A tyrosine on one of the target's helices lay in the middle of the site, with a histidine and a short loop on one side and acidic helix residues on the other. The target was a sigma-70 family RNA polymerase sigma factor from Oligella, possibly a single domain of it, and the binder was a nanobody. Nothing here was measured: the structures were predicted, and each effect on binding was a computational judgment of the modelled interface.

Target sequence: MRNTYLDLRLSQWAEYHSKGYLPSIAERVFFGGDNELSRLEREAHRLTKVKRTAAAIESLNDEYKAIIYGRYLAKMTLKRIGEEIGLSSTTVSRRLSEAGYQIQTFFDTH

Starting nanobody: EVQLVESGGGVVQPGGSLRLSCVASRIIFSKYTMAWYRQTPGNQRDWLATITSRGITFYADSVKGRFTVSRDNAKNTVYLQMNSLRPEDTALYYCRDYTDDYWGQGTLVTVSS

The two are predicted to dock like this:
């Protein structure tokens, strides 16, 4: 299976770093449903996760970091990333998986 | 504590160029990933460019081909060369380190006739 959890974490990290803030999950406030404390708690939780993800990315070697930045922040294809760093798209795909494994290991041990 | 100081902002006509600098202190700069952002009044900050410790660069689509990020590790400095400036590039420009999540105070760029 694709690692959907990891992809979510990397996407949230990229959103934060694209905008300098983490977009709130837009909760439609309807009658009797507004809970500012719950919204703030969810935002704080997401920010904590984003900061752990950033630490995991910064622990990677530079080639893995470049692939993560290209894929998630700059939203490049694997082919385009390969052109920027001198690798085939197949090699970029394998390196992306290796980086994902190291990030997951970081989460499990930190 | 990391300190980041941006400079090089100013007033320029459309089509002009500016080079921004960001000097970092109290870090092993050669190991840091650095980024540039900008912010217009009443809006959120937008990512523009990132440069890795080894000098690999990535750009937002809005500035690709016009802006170039570079670094000089001997001077603990990251640069943003901005060419073909447009009025919509008017903003406060920040550098940011990704490791400690610090920002500078910003340097103002105004592009107007």
């Amino acid at each position: 299976m694709r690692n959907t959890y990891l992809d979510l974490r990397l996407s949230q990290w990229a959103e934060y770093h694209s905008k300098g803030y983490l977009p709130s999950i837009a909760e439609r406030v309807f009658f009797g449903g507004d809970n500012e404390l719950s919204r703030l708690e969810r935002e704080a939780h997401r920010l904590t996760k984003v900061k752990r993800t950033a630490a995991a990315i910064e622990s990677l070697n530079d080639e893995y970091k470049a692939i993560i930045y290209g894929r998630y922040l700059a939203k490049m294809t694997l082919k385009r990333i390969g052109e920027e760093i001198g690798l085939s798209s197949t090699t970029v795909s394998r390196r992306l998986s290796e980086a994902g494994y190291q990030i997951q290991t970081f989460f499990d041990t930190h | 504590e990391v300190q980041l100081v941006e400079s090089g902002g100013g007033v320029v006509q459309p089509g002009g160029s500016l080079r921004l600098s960001c000097v970092a202190s109290r870090i092993i700069f050669s190991k840091y990933t650095m980024a540039w952002y900008r912010q217009t009044p009443g809006n959120q900050r937008d990512w523009l460019a990132t440069i890795t410790s080894r000098g690999i660069t990535f750009y937002a689509d809005s500035v690709k081909g016009r802006f170039t990020v570079s670094r000089d590790n001997a001077k603990n400095t990251v640069y943003l060369q901005m060419n073909s400036l447009r009025p919509e590039d008017t903003a406060l420009y920040y550098c940011r380190d990704y490791t400690d999540d610090y920002w500078g105070q910003g340097t103002l760029v105004t592009v107007s006739s």

Numbering ran sequentially along each chain and followed no antibody scheme. That tyrosine, the target's Y69, began in contact with the binder's T33, T50, T52, F58 and Y98. Framework residues Y37 and W47 lay against the target's H17 and S18, respectively. Each mutant was built from the parent, meaning the best design up to that point, and compared with it.

The first mutant carried T to I at position 33 and S to N at position 53. The threonine had rested on the target's Y69, and the serine had hydrogen-bonded to its D62. The pair likely made a poorer binder than the parent and was dropped. No reliable pose emerged, so the loss of either small hydroxyl side chain could have been responsible.

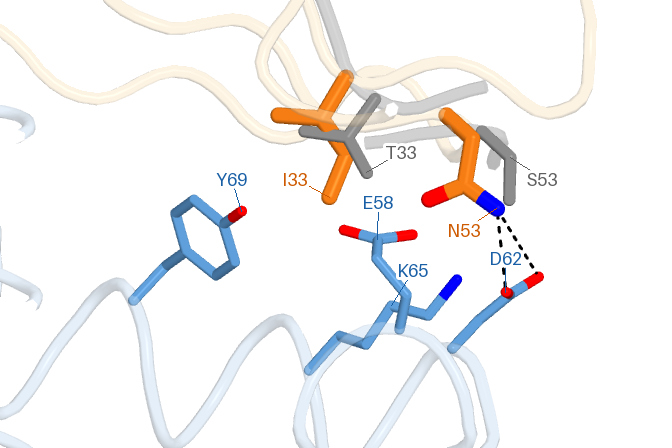
T to I at position 33 and S to N at position 53 near target E58, D62, K65 and Y69, with old side chains gray, new ones orange and target residues blue. Each close-up shows one of several predicted models, with close polar atoms joined by dashes; the discussion ignores those that don't recur across predictions.

K to I at position 31 replaced a CDR1 lysine that had no consistent contact with the target. With it in place, predicted binding was weaker, and the parent stayed. The mutant could not be placed with confidence, and no contact explained why.

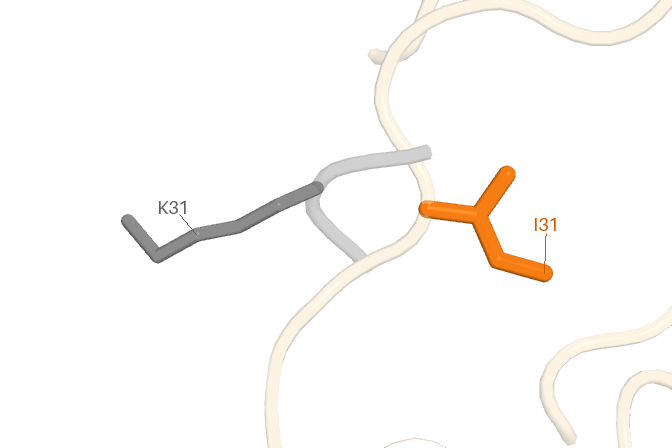
K to I at position 31, with no target residue close enough to draw.

F to V at position 58 came with T to R at position 99. The phenylalanine had covered the target's A66, Y69, G70, A74 and M76, while the threonine only grazed E58. Together they were expected to strengthen the complex greatly, and this mutant became the parent. The valine touched only Y69, and the arginine brushed the target's K51. Binder T33 gained hydrogen bonds to target E58, while binder Y98 left Y69. A resettling of the loops may have mattered more than either new side chain.

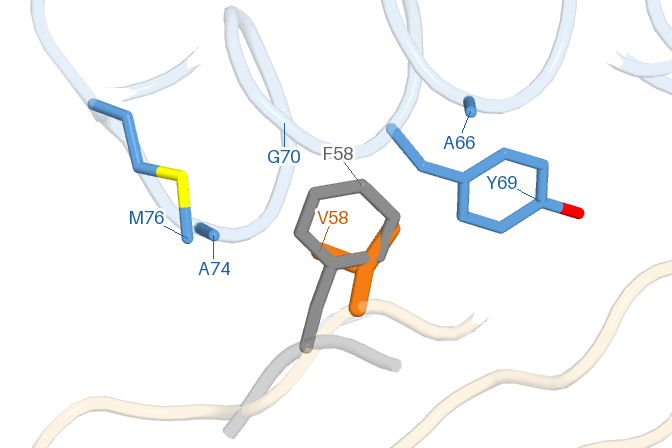
F to V at position 58 beside target A66, Y69, G70, A74 and M76.

The next mutant had Y to L at position 32 and Y to D at position 98. The former tyrosine had barely reached the target's E58, and the latter had lain against A54 and E58. The result was likely a far poorer binder and was set aside. It had no dependable pose. An aspartate near E58 could have been repelled, though the leucine was not tested alone.

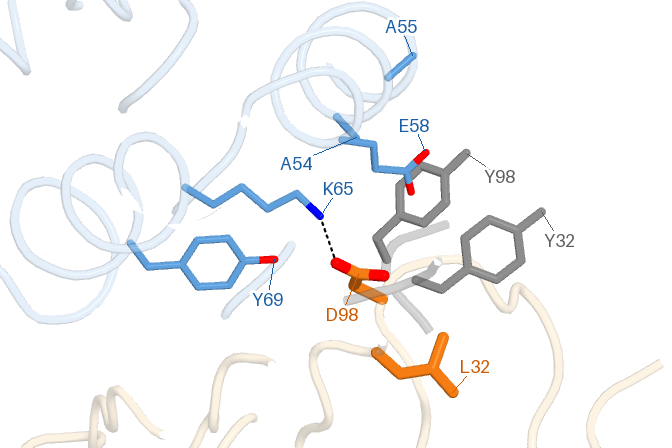
Y to D at position 98 and Y to L at position 32 near target A54, A55, E58, K65 and Y69.

K to I at position 31 was tried again, now that the lysine grazed the target's E58. Modelled binding was stronger than for the parent, and the replacement was carried forward. The isoleucine also just grazed E58, leaving the gain unexplained by contacts. The same replacement had given opposite results in two backgrounds.

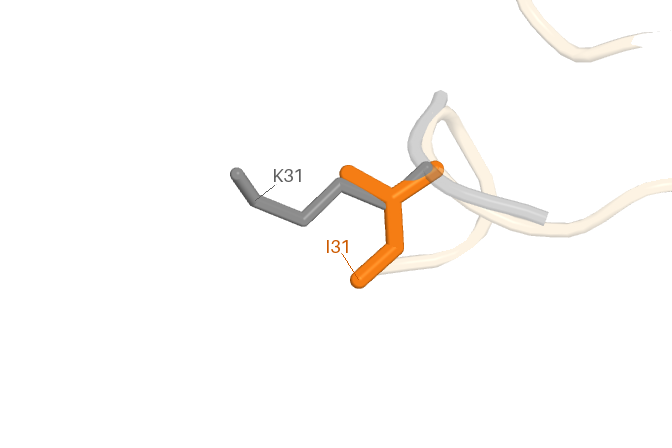
K to I at position 31, shown without target residues because none lay near enough.

Y to I at position 59 was paired with Y to F at position 98. These tyrosines had, respectively, skimmed the target's A74 and M76 and rested on its A54 and E58. The pair was expected to weaken the complex greatly and was not kept. The isoleucine still skimmed M76, but the phenylalanine moved onto the target's W13, H17, Y69 and L73. Binder T33 gained a hydrogen bond to Y69 and lost its backbone bond to E58, so the ring's new position may have disturbed its neighbours.

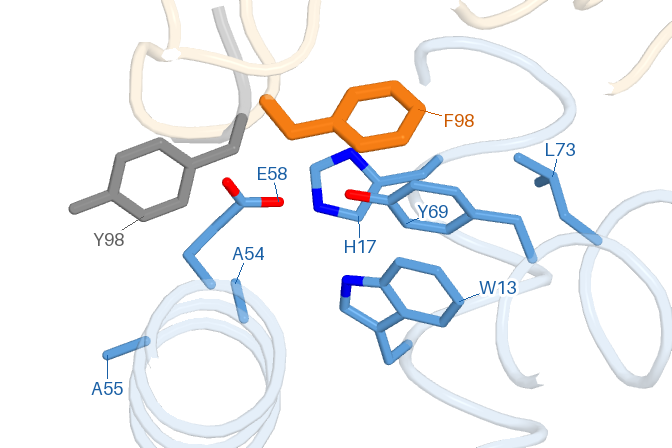
Y to F at position 98 among target W13, H17, A54, E58, Y69 and L73.

R to K at position 54 accompanied Y to M at position 98. The arginine had leaned on the target's D62 and made a backbone hydrogen bond with it, and the tyrosine had lain on A54 and E58. This was likely a better binder, and it became the parent. The lysine kept both D62 contacts, while the methionine settled against the target's H17 and Y69, where a flexible nonpolar chain plausibly fitted well. Binder R45 gained a backbone bond to target K19. Binder T33 again lost its backbone bond to E58, so that loss alone was not decisive.

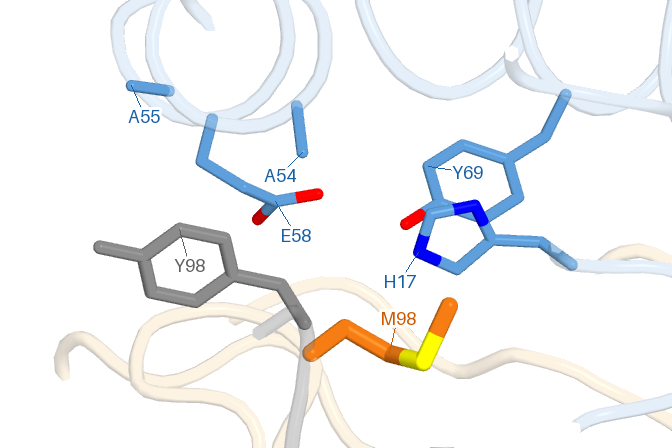
Y to M at position 98 with target H17, A54, A55, E58 and Y69.

CDR2 then received T to V at position 50, T to P at position 57 and V to L at position 58. Position 50 had touched the target's Y69, position 57 nothing steadily, and position 58 both A66 and Y69. With all three in place, predicted binding was stronger, and this became the parent. The new valine stayed on Y69, the leucine reached the target's M76 as well, and the proline made no steady contact. Binder T33 regained its backbone bond to E58, and binder R96 and R99 picked up H17 and A55. Better nonpolar packing or a stiffer loop could have helped, but the credit could not be divided.

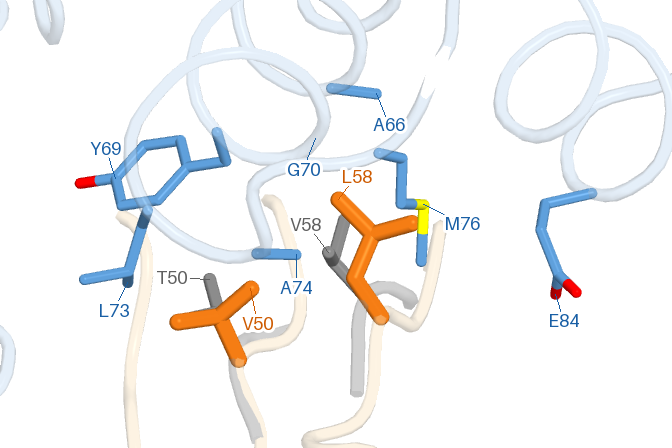
V to L at position 58 and T to V at position 50 near target A66, Y69, L73 and M76.

Another mutant combined T to P at position 33, I to P at position 56 and L to R at position 58. On the target, the threonine had bonded to E58 and touched Y69, the isoleucine had covered D62 and A66, and the leucine A66, Y69 and M76. The set was expected to weaken the complex severely and was discarded. No trustworthy pose was found. Proline has neither a hydroxyl nor a backbone NH, and arginine brought charge to a nonpolar patch, so several causes were plausible.

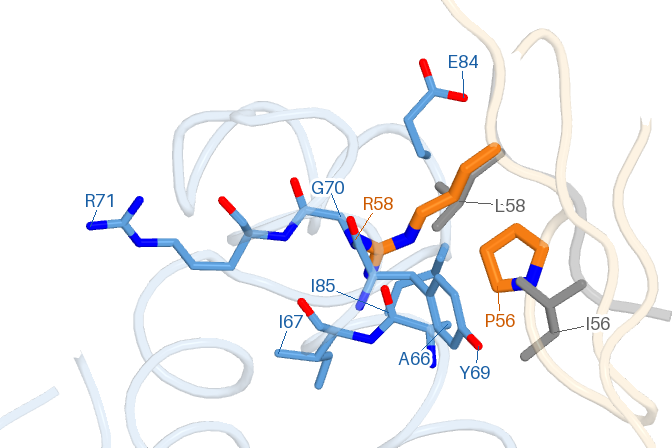
L to R at position 58 and I to P at position 56, laid onto the parent's pose near target A66, Y69, G70 and I85.

I to K at position 31 restored the original residue where the isoleucine had a backbone hydrogen bond with the target's K65. The mutant was likely on par with the parent, which was retained. Lysine kept that bond, as might be expected of a contact made through the main chain.

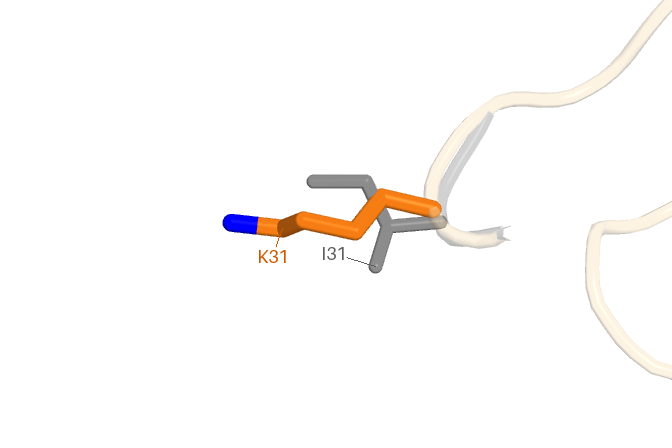
I to K at position 31, with no target residue within drawing range.

V to L at position 50 enlarged a side chain resting on the target's Y69. Computed binding was about the same, so the valine stayed. Leucine rested on the same ring, suggesting room for an extra carbon but no reward for it.

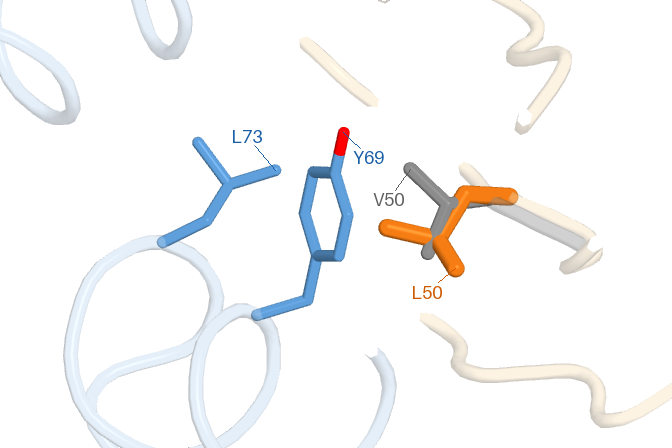
V to L at position 50 beside target Y69 and L73.

S to H at position 53, R to T at position 96 and M to W at position 98 came together. The serine had bonded to the target's D62 through both backbone and side chain, the arginine had touched H17, and the methionine H17 and Y69. The combination was expected to weaken the complex and was dropped. The histidine lost the backbone bond, the threonine had no steady contact, and the tryptophan spread over the target's W13, H17, Y69 and L73. Phenylalanine had touched the same residues, hinting that a large ring there brought contact without a better fit.

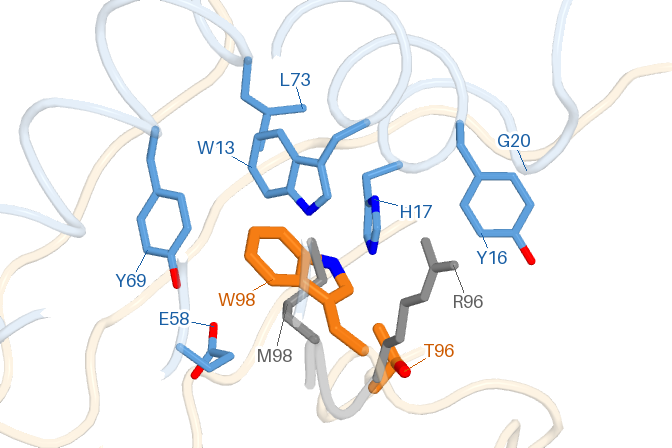
M to W at position 98 and R to T at position 96 near target W13, H17, Y69 and L73.

V to I at position 50 was joined by L to F at position 58. Both old residues had touched the target's Y69, and the leucine also A66 and M76. This binder was likely on par with the parent and did not replace it. The isoleucine stayed on Y69, while the phenylalanine covered A66, G70, A74 and M76. Binder K64 lost a salt bridge to target E84. The patch apparently accepted nonpolar side chains of several sizes.

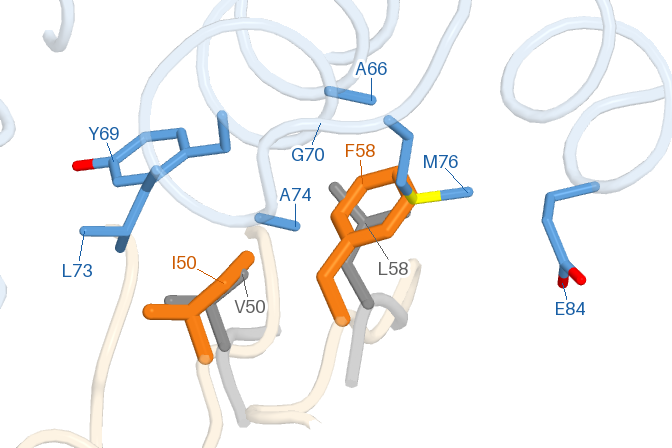
L to F at position 58 and V to I at position 50 by target A66, Y69, G70, A74 and M76.

Y to F at position 32 was tested with S to Q at position 53. The tyrosine had only brushed the target's E58 and K65, and the serine had hydrogen-bonded to D62. Predicted binding was about the same, and the parent stood. The phenylalanine still brushed E58, and the glutamine kept only the backbone bond to D62, so the serine's hydroxyl seemed dispensable here.

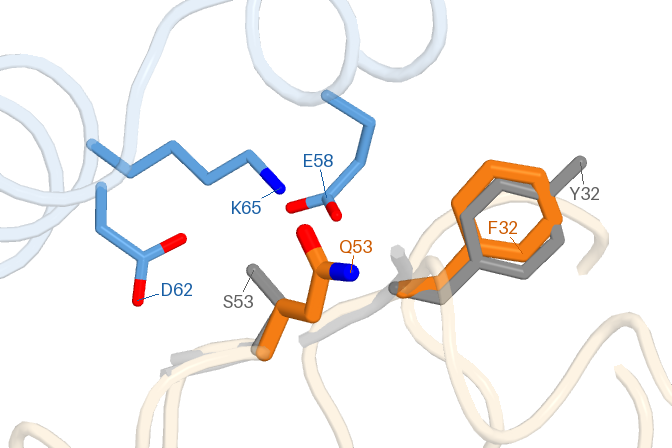
S to Q at position 53 and Y to F at position 32 near target E58, D62 and K65.

Y to R at position 32 replaced that same tyrosine, on the fringe of the target's E58 and K65, by itself. It was expected to leave the complex unchanged and was not adopted. The arginine barely met E58 and formed no salt bridge, which probably explained why its charge added nothing.

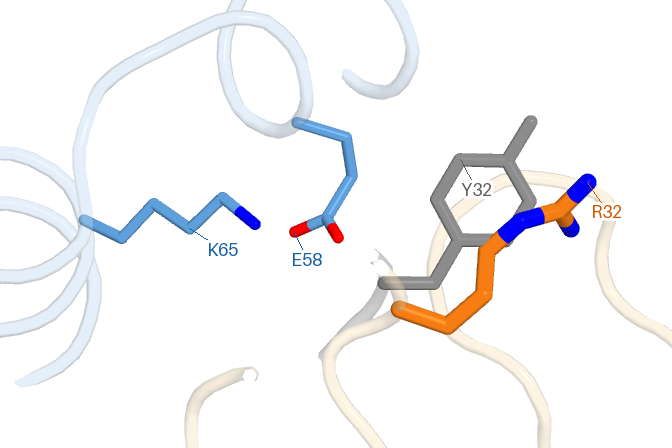
Y to R at position 32 with target E58 and K65.

I to V at position 31 went with R to L at position 99. The isoleucine had a backbone bond with the target's K65, and the arginine had lain on A55 and E58. The mutant was likely on par with the parent, which again stayed. Valine preserved the bond, and leucine rested on the target's A54 and A55. Packing against these alanines seemed able to stand in for the arginine's contacts.

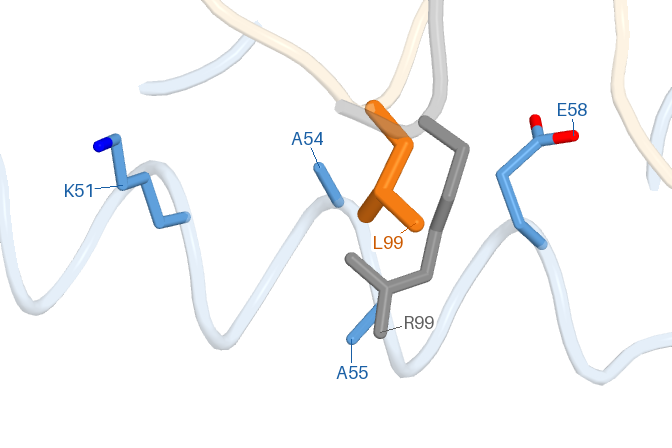
R to L at position 99 beside target K51, A54, A55 and E58.

A further mutant had I to R at position 31, Y to R at position 59 and R to E at position 99. The old residues had, in turn, bonded through the backbone to the target's K65, grazed M76, and lain on A55 and E58. With these in place, modelled binding was weaker, and none was kept. Both new arginines made only glancing contacts, and the K65 bond was gone. The glutamate still lay on A55 and E58, where like charges may have cost something.

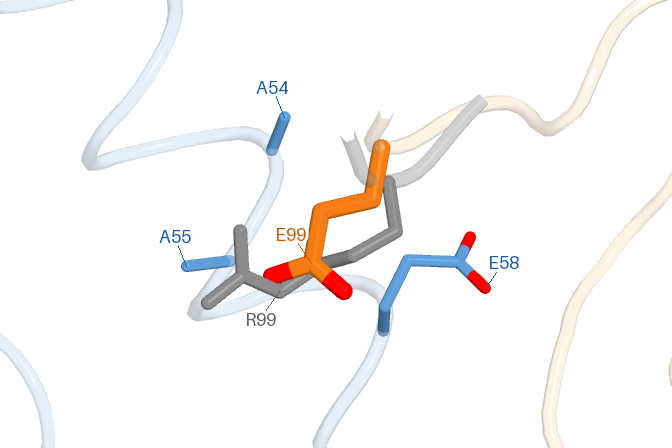
R to E at position 99 next to target A54, A55 and E58.

Y to W at position 32, R to S at position 96 and M to I at position 98 were made together. The tyrosine had skimmed the target's E58 and K65, the arginine had touched H17, and the methionine H17 and Y69. They were expected to weaken the complex greatly and were dropped. The tryptophan skimmed E58, the serine had no steady contact, and the isoleucine kept the methionine's partners. Binder Y37 also left target G20. These modest shifts did not account for so large a decline.

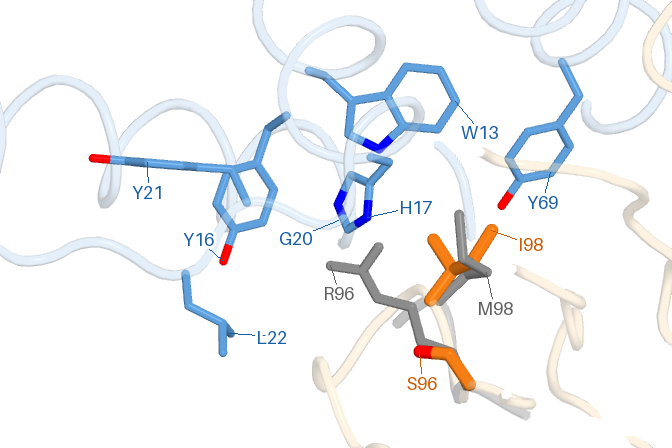
M to I at position 98 and R to S at position 96 near target W13, H17, G20 and Y69.

T to E at position 33 was combined with S to I at position 53. The threonine had bonded to the target's E58 and touched Y69, and the serine had bonded to D62. This was likely a poorer binder, and the parent was kept. The glutamate formed a salt bridge with the target's K65, but it lost the E58 bonds and sat near the like-charged D62. The isoleucine held only the backbone bond to D62. The salt bridge apparently could not offset those costs.

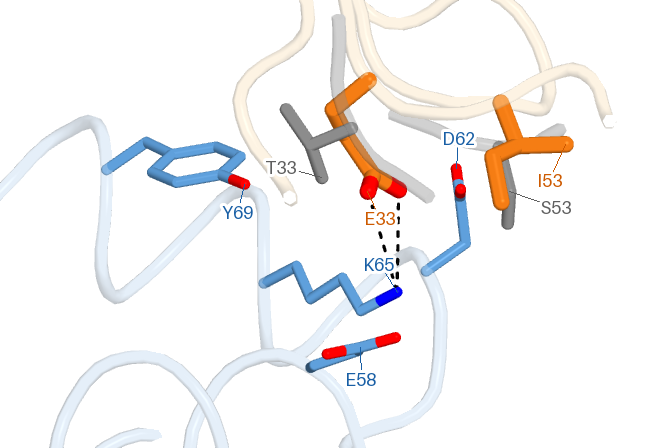
T to E at position 33 and S to I at position 53 among target E58, D62, K65 and Y69.

The best design overall was the mutant that introduced V50, P57 and L58, which also inherited I31, K54, M98 and R99. It was predicted to bind far better than the starting nanobody, with a confidently modelled interface.

Final nanobody: EVQLVESGGGVVQPGGSLRLSCVASRIIFSIYTMAWYRQTPGNQRDWLAVITSKGIPLYADSVKGRFTVSRDNAKNTVYLQMNSLRPEDTALYYCRDMRDDYWGQGTLVTVSS

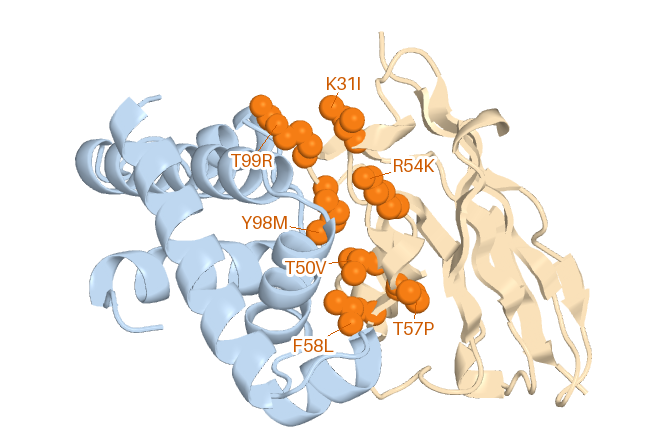
The whole final complex, with the target pale blue, the binder pale orange and side chains that differ from the start as orange spheres.

For this target, the predictions favored nonpolar packing around its Y69, flanked by hydrogen bonds to its E58 and D62. Binder position 50 took valine, leucine or isoleucine, and position 58 took leucine or phenylalanine over the target's A66 and M76. Methionine was preferred at position 98, against the target's H17 and Y69. Threonine at position 33 both touched Y69 and bonded to E58, while binder residues 52 to 54 held D62, partly through the backbone. Framework residues Y37, R45 and W47, never varied, secured the target's stretch from H17 to G20.

Positions 31 and 32 tolerated several side chains in the final background, and position 99 accepted arginine or leucine. The predictions disfavored mutants that placed acidic residues near the target's E58 and D62, put phenylalanine or tryptophan at position 98, or replaced the binder's T33, Y59 or R96. Each of those replacements came with others, so these were cautions drawn from combinations, with no single cause isolated.